# Fitting a nanobody to a helical patch on Cmr5

The chemical problem is to cover a largely greasy helical surface while accommodating the polar groups around it. Leucine, isoleucine and aromatic side chains offer area to bury, but an asparagine, a glutamate and nearby backbone groups need either hydrogen-bond partners or water. The target is the CRISPR type III-B/RAMP module-associated protein Cmr5 from a Nitrososphaeria archaeon.

Target sequence: MEKRISEEIIRLVANLFIYGKVYRKTCEILGVKGSTRLAILTLEPPLHLPLVRLKGLLGLIPGQNEERYYHKLRKSLAQCATNLYINTKRGVSVSNEVAEVVNLLPERQAIYRLQLIILKALWIAYLMTVKPLAGE

Starting nanobody: QVQLQESGGGLVQAGGSLRLSCAASAANFSLLLLGWYRQAPGKERAAAAAATPTGRTAAADSVKGRFTISRDNAKNTVYLQMNSLKPEDTAVYYCAAGDVARGFRQYWGQGTQVTVSS

In silico complex, binder last:
């Protein structure tokens, strides 16, 4: 029991450089070349949690109470989403999903939706890196 | 490029303390993902502790509560404070870095020996 819990925590910590893989896969999902800001964001959320818990932690579920921790994370996510919006408007290549959001929604709504898209991409990239998905 | 140099290893009695230092030669130390790894005789290299550019730290369960990683961005240095040392902690300790600005490119120090006598 104790050894099994230690091995899971060690696997997460011991693969310091696993985040390089998570970052690259996130870029692939979003269709972007990347940025230092997105790379830093890869390190911040507790991506081992279920997606609904991550949304709650970041205040992305209406009516949720906020704590001081996710205010900083939410700002970091919003900055990444804003940069993605600006770059997409400038014609930088992105995924179809990102392009549709940017081109079809008003700026505020688009940036909110991009935060969800980025968070989901990070979460999927993490799972693909640390847990094999059935049917890869 | 990032160059890492460990110091502070040595011989210590069980129950004692040591502080390892890792001086980094890096243009953007504050964007390094930093860690301490150790390799005991006959074993695979394993992570002991890590610190992110954003202030998150983690430690392996076997050393949690005894080892504390910290970073000093002003001095381009990462530390490992090791308390309540046990003979099982005997290993070569390596400083490692991932450069966030360069896609998490990896860099390693040469290692410093820690020997804990009973």
């Amino acid at each position: 029991m104790e050894k099994r819990i230690s091995e899971e925590i060690i696997r997460l910590v011991a693969n310091l450089f696993i985040y390089g893989k998570v970052y690259r896969k996130t870029c692939e999902i979003l269709g972007v070349k990347g940025s230092t800001r997105l790379a830093i964001l890869t390190l911040e959320p507790p991506l081992h949690l279920p997606l609904v818990r991550l949304k709650g932690l970041l205040g992305l579920i209406p009516g949720q109470n906020e704590e001081r921790y996710y205010h900083k994370l939410r700002k970091s996510l919003a900055q990444c989403a804003t940069n993605l919006y600006i770059n997409t408007k400038r014609g930088v290549s992105v995924s179809n999903e990102v392009a549709e959001v940017v081109n079809l929604l008003p700026e505020r709504q688009a940036i909110y939706r991009l935060q969800l898209i980025i968070l989901k991409a990070l979460w999927i990239a993490y799972l693909m890196t640390v847990k094999p998905l059935a049917g890869e | 490029q990032v160059q890492l140099q460990e110091s502070g290893g040595g011989l210590v009695q069980a129950g004692g303390s040591l502080r390892l230092s890792c001086a980094a030669s890096a243009a953007n130390f504050s964007l390094l993902l930093l860690g301490w790894y150790r390799q005991a005789p006959g074993k695979e290299r394993a992570a002991a502790a890590a610190a992110t550019p954003t202030g998150r730290t983690a430690a392996a369960d076997s050393v949690k509560g005894r080892f504390t990683i910290s970073r000093d961005n002003a001095k381009n240095t990462v530390y490992l404070q090791m308390n309540s040392l046990k003979p099982e902690d005997t290993a070569v300790y390596y400083c490692a870095a991932g450069d966030v600005a360069r896609g998490f490119r990896q860099y390693w120090g040469q290692g410093t020996q820690v020997t804990v006598s009973s």

All structures and outcomes here are computed, and none has been tested at the bench. Numbering is sequential along each chain, not an antibody scheme. Mutations always refer to the binder, and each round is compared with the running best, initially the starting nanobody.

## CDR3 and CDR1 around target F17 and T36

Round 1 tries A97R, and predicted affinity is far lower. Binder A97, near the base of CDR3, has no steady target contact, and the arginine variant has no reliable docked structure. A long, charged side chain may disturb the loop, but the contacts cannot establish that.

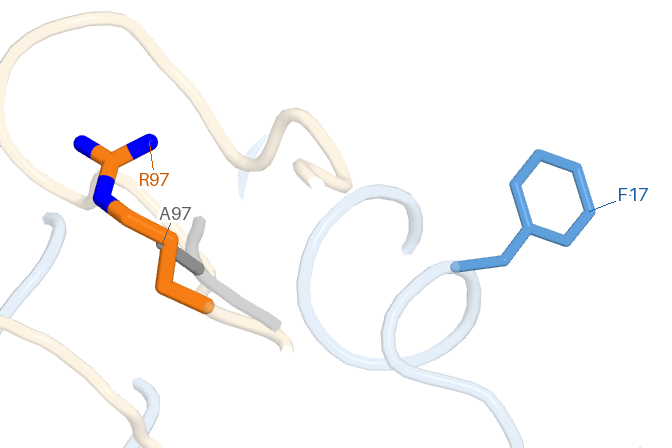
A97R near target F17, with the old side chain gray, the new one orange and target residues blue. In every panel, a dashed line is a polar contact in that particular model; the text goes by what most predictions agree on, which may be fewer bonds.

In round 2, A96S + Q106L is strongly disfavored by the calculation. In CDR3, A96 has no consistent partner, while Q106 rests against target F17. Leucine might seem a natural match for that ring, yet no convincing complex emerges. Either mutation could be responsible.

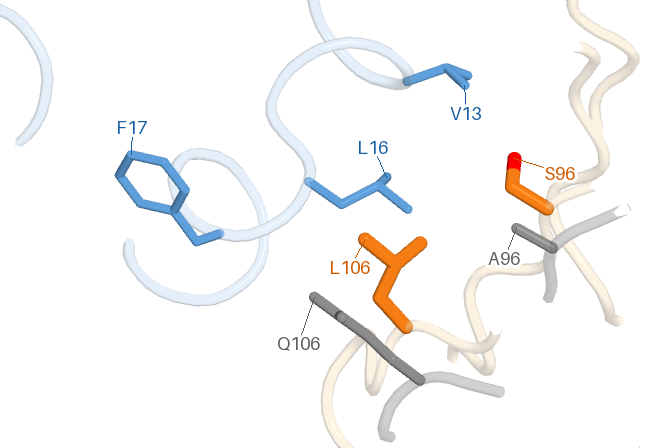
A96S + Q106L with target V13, L16 and F17.

A101Y, in round 3, is predicted to impair binding severely. The CDR3 alanine only grazes target T36, and with tyrosine the binder's placement becomes uncertain. There may be too little room for a ring.

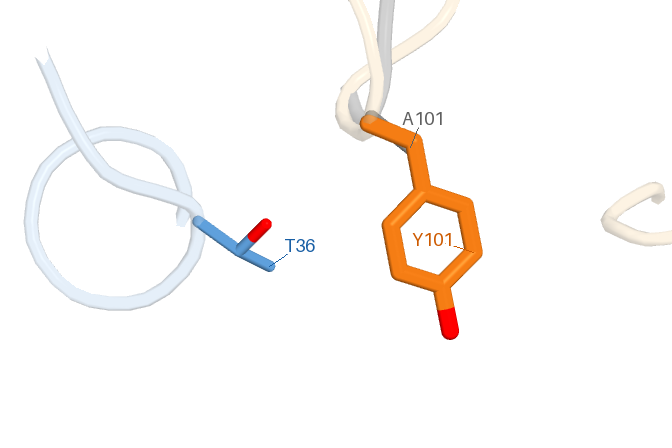
A101Y beside target T36.

Round 4 tests L31A, which ranks lower. Binder L31 in CDR1 lies against target T36, and the alanine variant cannot be placed with confidence. The leucine plausibly helps seat this edge of the starting interface.

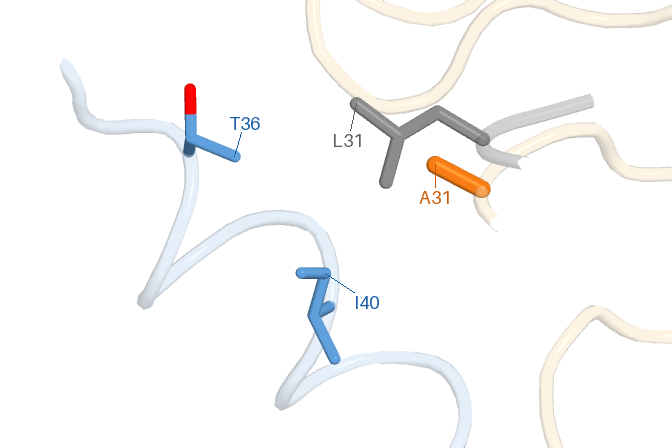
L31A with target T36 and I40.

## CDR2 and CDR1 around target L16 and Y19

Round 5 combines A50Y + A101S and is predicted to improve binding. In CDR2, A50 touches only target V13. Tyrosine keeps that contact, extends to A14 and Y19, and hydrogen-bonds to Y19. Binder S101 skims target T36 just as alanine did.

Elsewhere, framework Y37 trades its hydrogen bond to the target A14 backbone for one to N15 and gains contact with F17. Binder R56 also picks up the backbone of target E44. Y50 is the likelier contributor, since its ring and hydroxyl suit a mixed surface, but this round cannot separate the mutations. Both are carried forward.

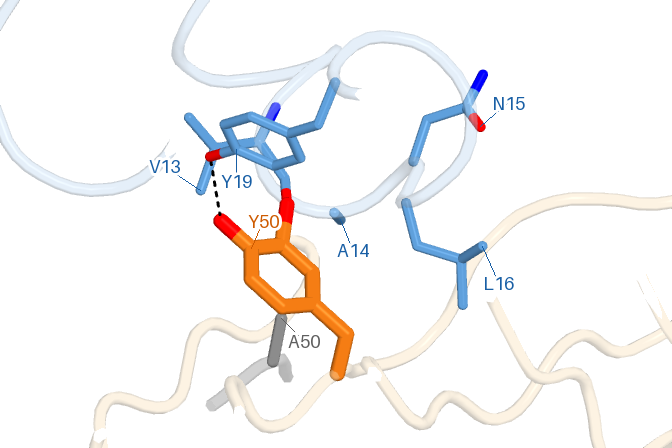
A50Y with target V13, A14, N15, L16 and Y19.

With L33A in round 6, predicted affinity is higher. The CDR1 leucine contacts target L16 and Y19, whereas alanine retains only L16. Binder Y37 also loses target L16, and binder V100 loses target A39, so added contact does not explain the gain. One possibility is that a smaller residue relieves crowding, since binder Y50 also reaches for target Y19. L33A joins the running best.

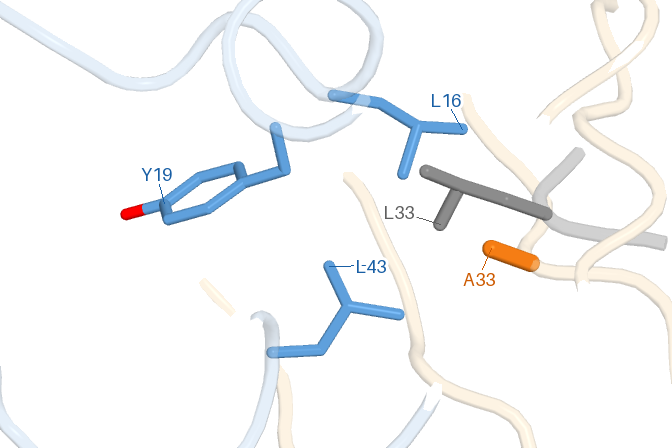
L33A with target L16, Y19 and L43.

## CDR3 against the target helices

Round 7 introduces G103Y, which ranks about level with the running best. Glycine hardly reaches target Y23, while tyrosine leans on it and hydrogen-bonds to the backbone of target K33. Binder P53 gains target I40 as well. These additions may be offset by the loss of glycine's backbone freedom, and G103 stays.

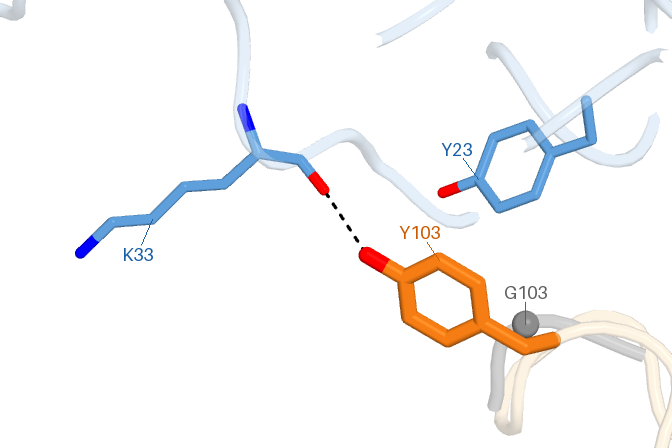
G103Y with target Y23 and K33.

The round 8 variant, T52M + F104V, is predicted to bind much worse. Binder T52 in CDR2 touches target L43, and F104 in CDR3 nestles among target Y19, G20, Y23, A39 and L43. No dependable pose remains. The tiny G20 and A39 leave room for a ring that valine probably cannot fill, although the longer M52 could also interfere.

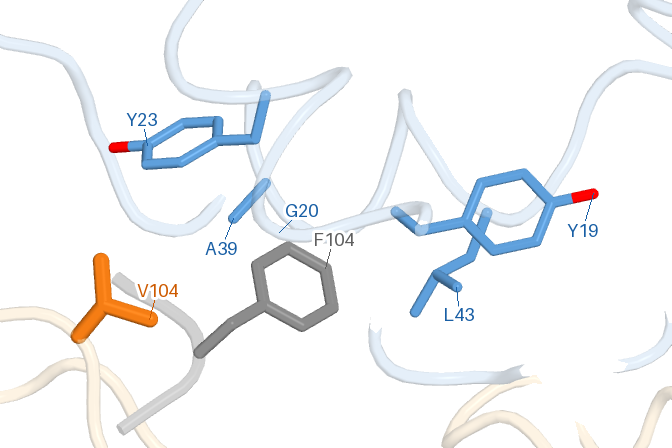
F104V overlaid on the earlier design's pose, with target Y19, G20, Y23, A39 and L43.

Round 9 pairs A33P + F104L, and the calculation heavily disfavors it. Binder A33 normally meets target L16 and F104 fills the hollow beside G20, but this variant has no well-defined docking position. Leucine lacks the flat aromatic face, while proline removes a backbone NH and may distort the strand. Either would be a reasonable explanation.

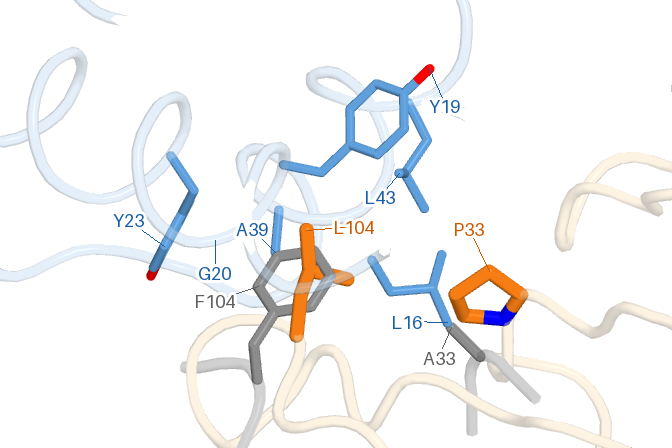
A33P + F104L with target L16, Y19, G20, Y23, A39 and L43.

## Binder positions facing target A14, T36 and I40

Y50S + S101H, in round 10, ranks far lower. In the running best, Y50 covers target A14, N15, L16 and Y19. Serine keeps A14 and L16 and hydrogen-bonds to the A14 backbone, but gives up N15 and Y19. H101 turns a glancing contact with target T36 into a hydrogen bond. Binder V100 regains target A39, while R56 stops packing against target E44.

The new hydrogen bonds apparently do not compensate for what is lost. The missing tyrosine surface is one suspect, and a ring at 101 is another, given round 3.

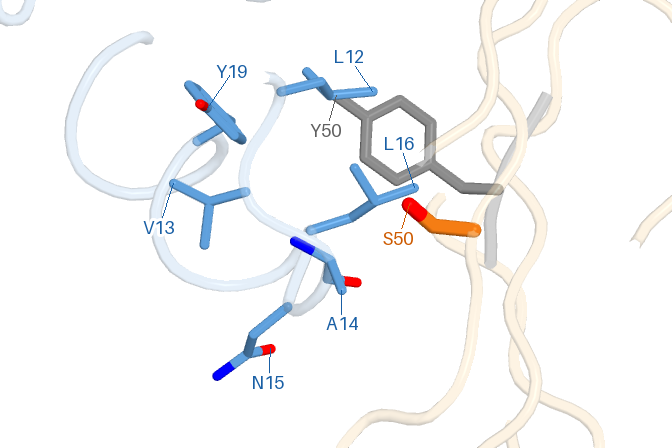
Y50S with target L12, V13, A14, N15, L16 and Y19.

In round 11, V100F + F104M brings a large drop in predicted affinity. Binder V100 sits against target I40, near the hollow occupied by F104, and the variant yields no trustworthy arrangement. Phenylalanine may be too bulky at 100, or methionine too flexible at 104. Since F104 is never changed alone, its importance remains an inference.

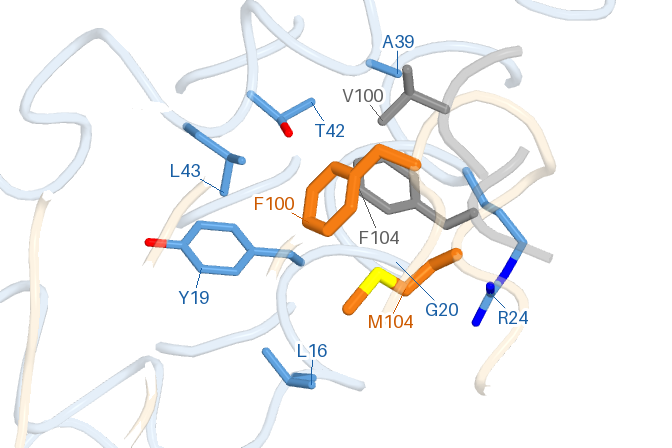
V100F + F104M with target L16, Y19, G20, R24, A39, T42 and L43.

## The surface over target L16 and F17

Round 12 makes G35Y, which is predicted to bind far worse. The glycine at the end of CDR1 scarcely touches target L16. Tyrosine presses against it, and the binder shifts. Binder L31 gains target T36 and Q106 gains L16, but A33 loses L16, and Y37 loses both its N15 hydrogen bond and its F17 contact. The ring seems to wedge into space that target L16 needs.

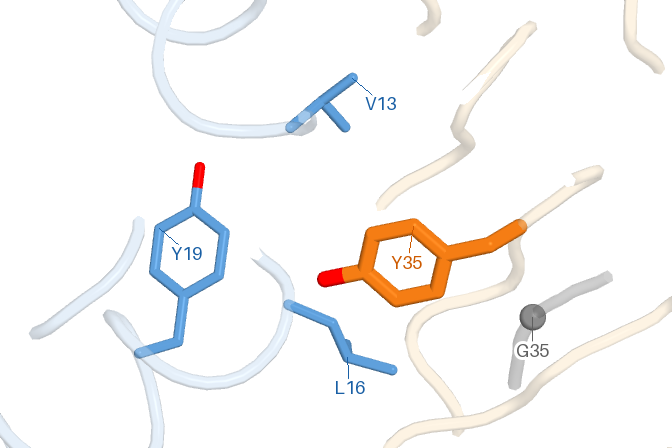
G35Y with target V13, L16 and Y19.

For round 13, L34M + Q106S is disfavored by the calculation. Position 34 in CDR1 only brushes target L16 with either side chain, and S106 still touches target F17. The contact partners therefore do not explain the decline, though serine offers less surface than glutamine.

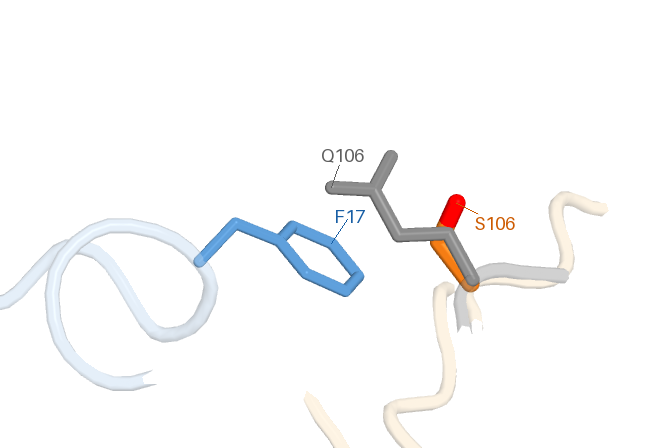
Q106S beside target F17.

Round 14 tests Q106V alone, and it is predicted to impair binding sharply. Glutamine lies along target F17, whereas the valine variant has no credible bound geometry. Glutamine's unbranched reach and polar tip may both matter here, which would also fit the leucine and serine variants.

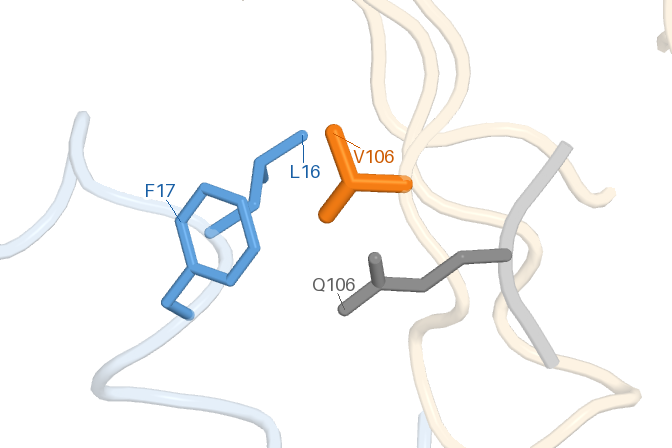
Q106V with target L16 and F17.

Round 15 tries Y50A + Q106V, which ranks much lower. It removes both the tyrosine spanning target A14, N15, L16 and Y19 and the glutamine on F17, and the modelled placement is unreliable. Q106V alone already does comparable damage, so this says little about Y50A.

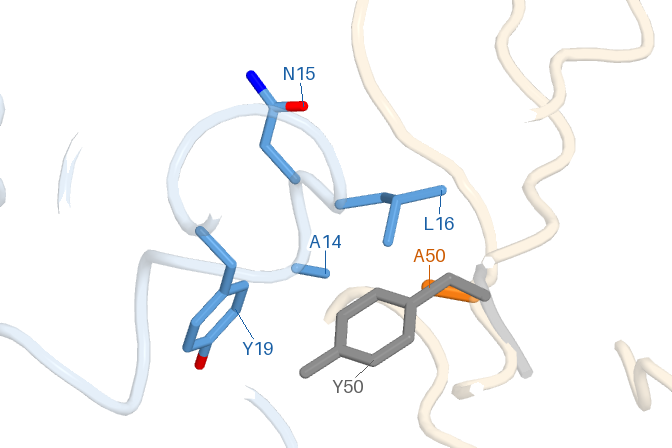
Y50A overlaid on the earlier design's pose, with target A14, N15, L16 and Y19.

## What this target wants from a binder

The overall best is the round 6 design, L33A + A50Y + A101S. It is predicted to bind far better than the start, with moderate confidence in the modelled interface.

Final nanobody: QVQLQESGGGLVQAGGSLRLSCAASAANFSLLALGWYRQAPGKERAAAAYATPTGRTAAADSVKGRFTISRDNAKNTVYLQMNSLKPEDTAVYYCAAGDVSRGFRQYWGQGTQVTVSS

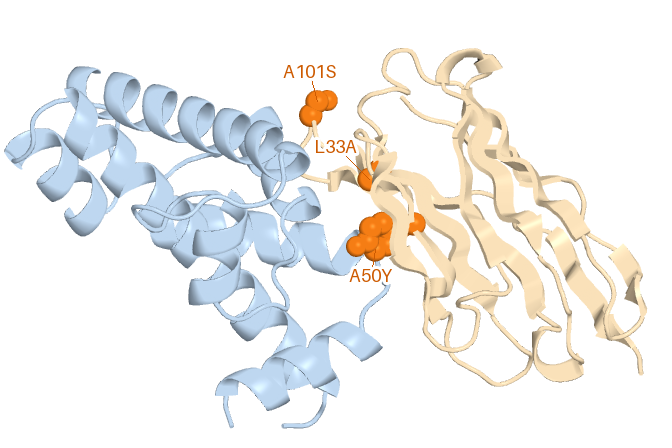
The final complex, with the target pale blue, the binder pale orange and side chains that differ from the start as orange spheres.

The predictions favor a broad aromatic at binder position 50, across target A14, N15, L16 and Y19, and small residues at 33 and 35 that leave room for L16. They also support keeping F104 in the hollow beside target G20 and V100 against I40, although these were only changed alongside other mutations.

Around target F17, the favored arrangement is binder Q106 together with A96 and framework Y37 and W108. Polar groups complete the edges: binder Y37 hydrogen-bonds to target N15 and the neighboring backbone, while T54 and R56 engage target E44.

The calculations argue against arginine at 97, tyrosine at 35 or 101, valine at 106 and, at least in the starting design, trimming L31. Extra contacts alone are a poor guide on this surface, where the predictions favor side chains sized to the space available.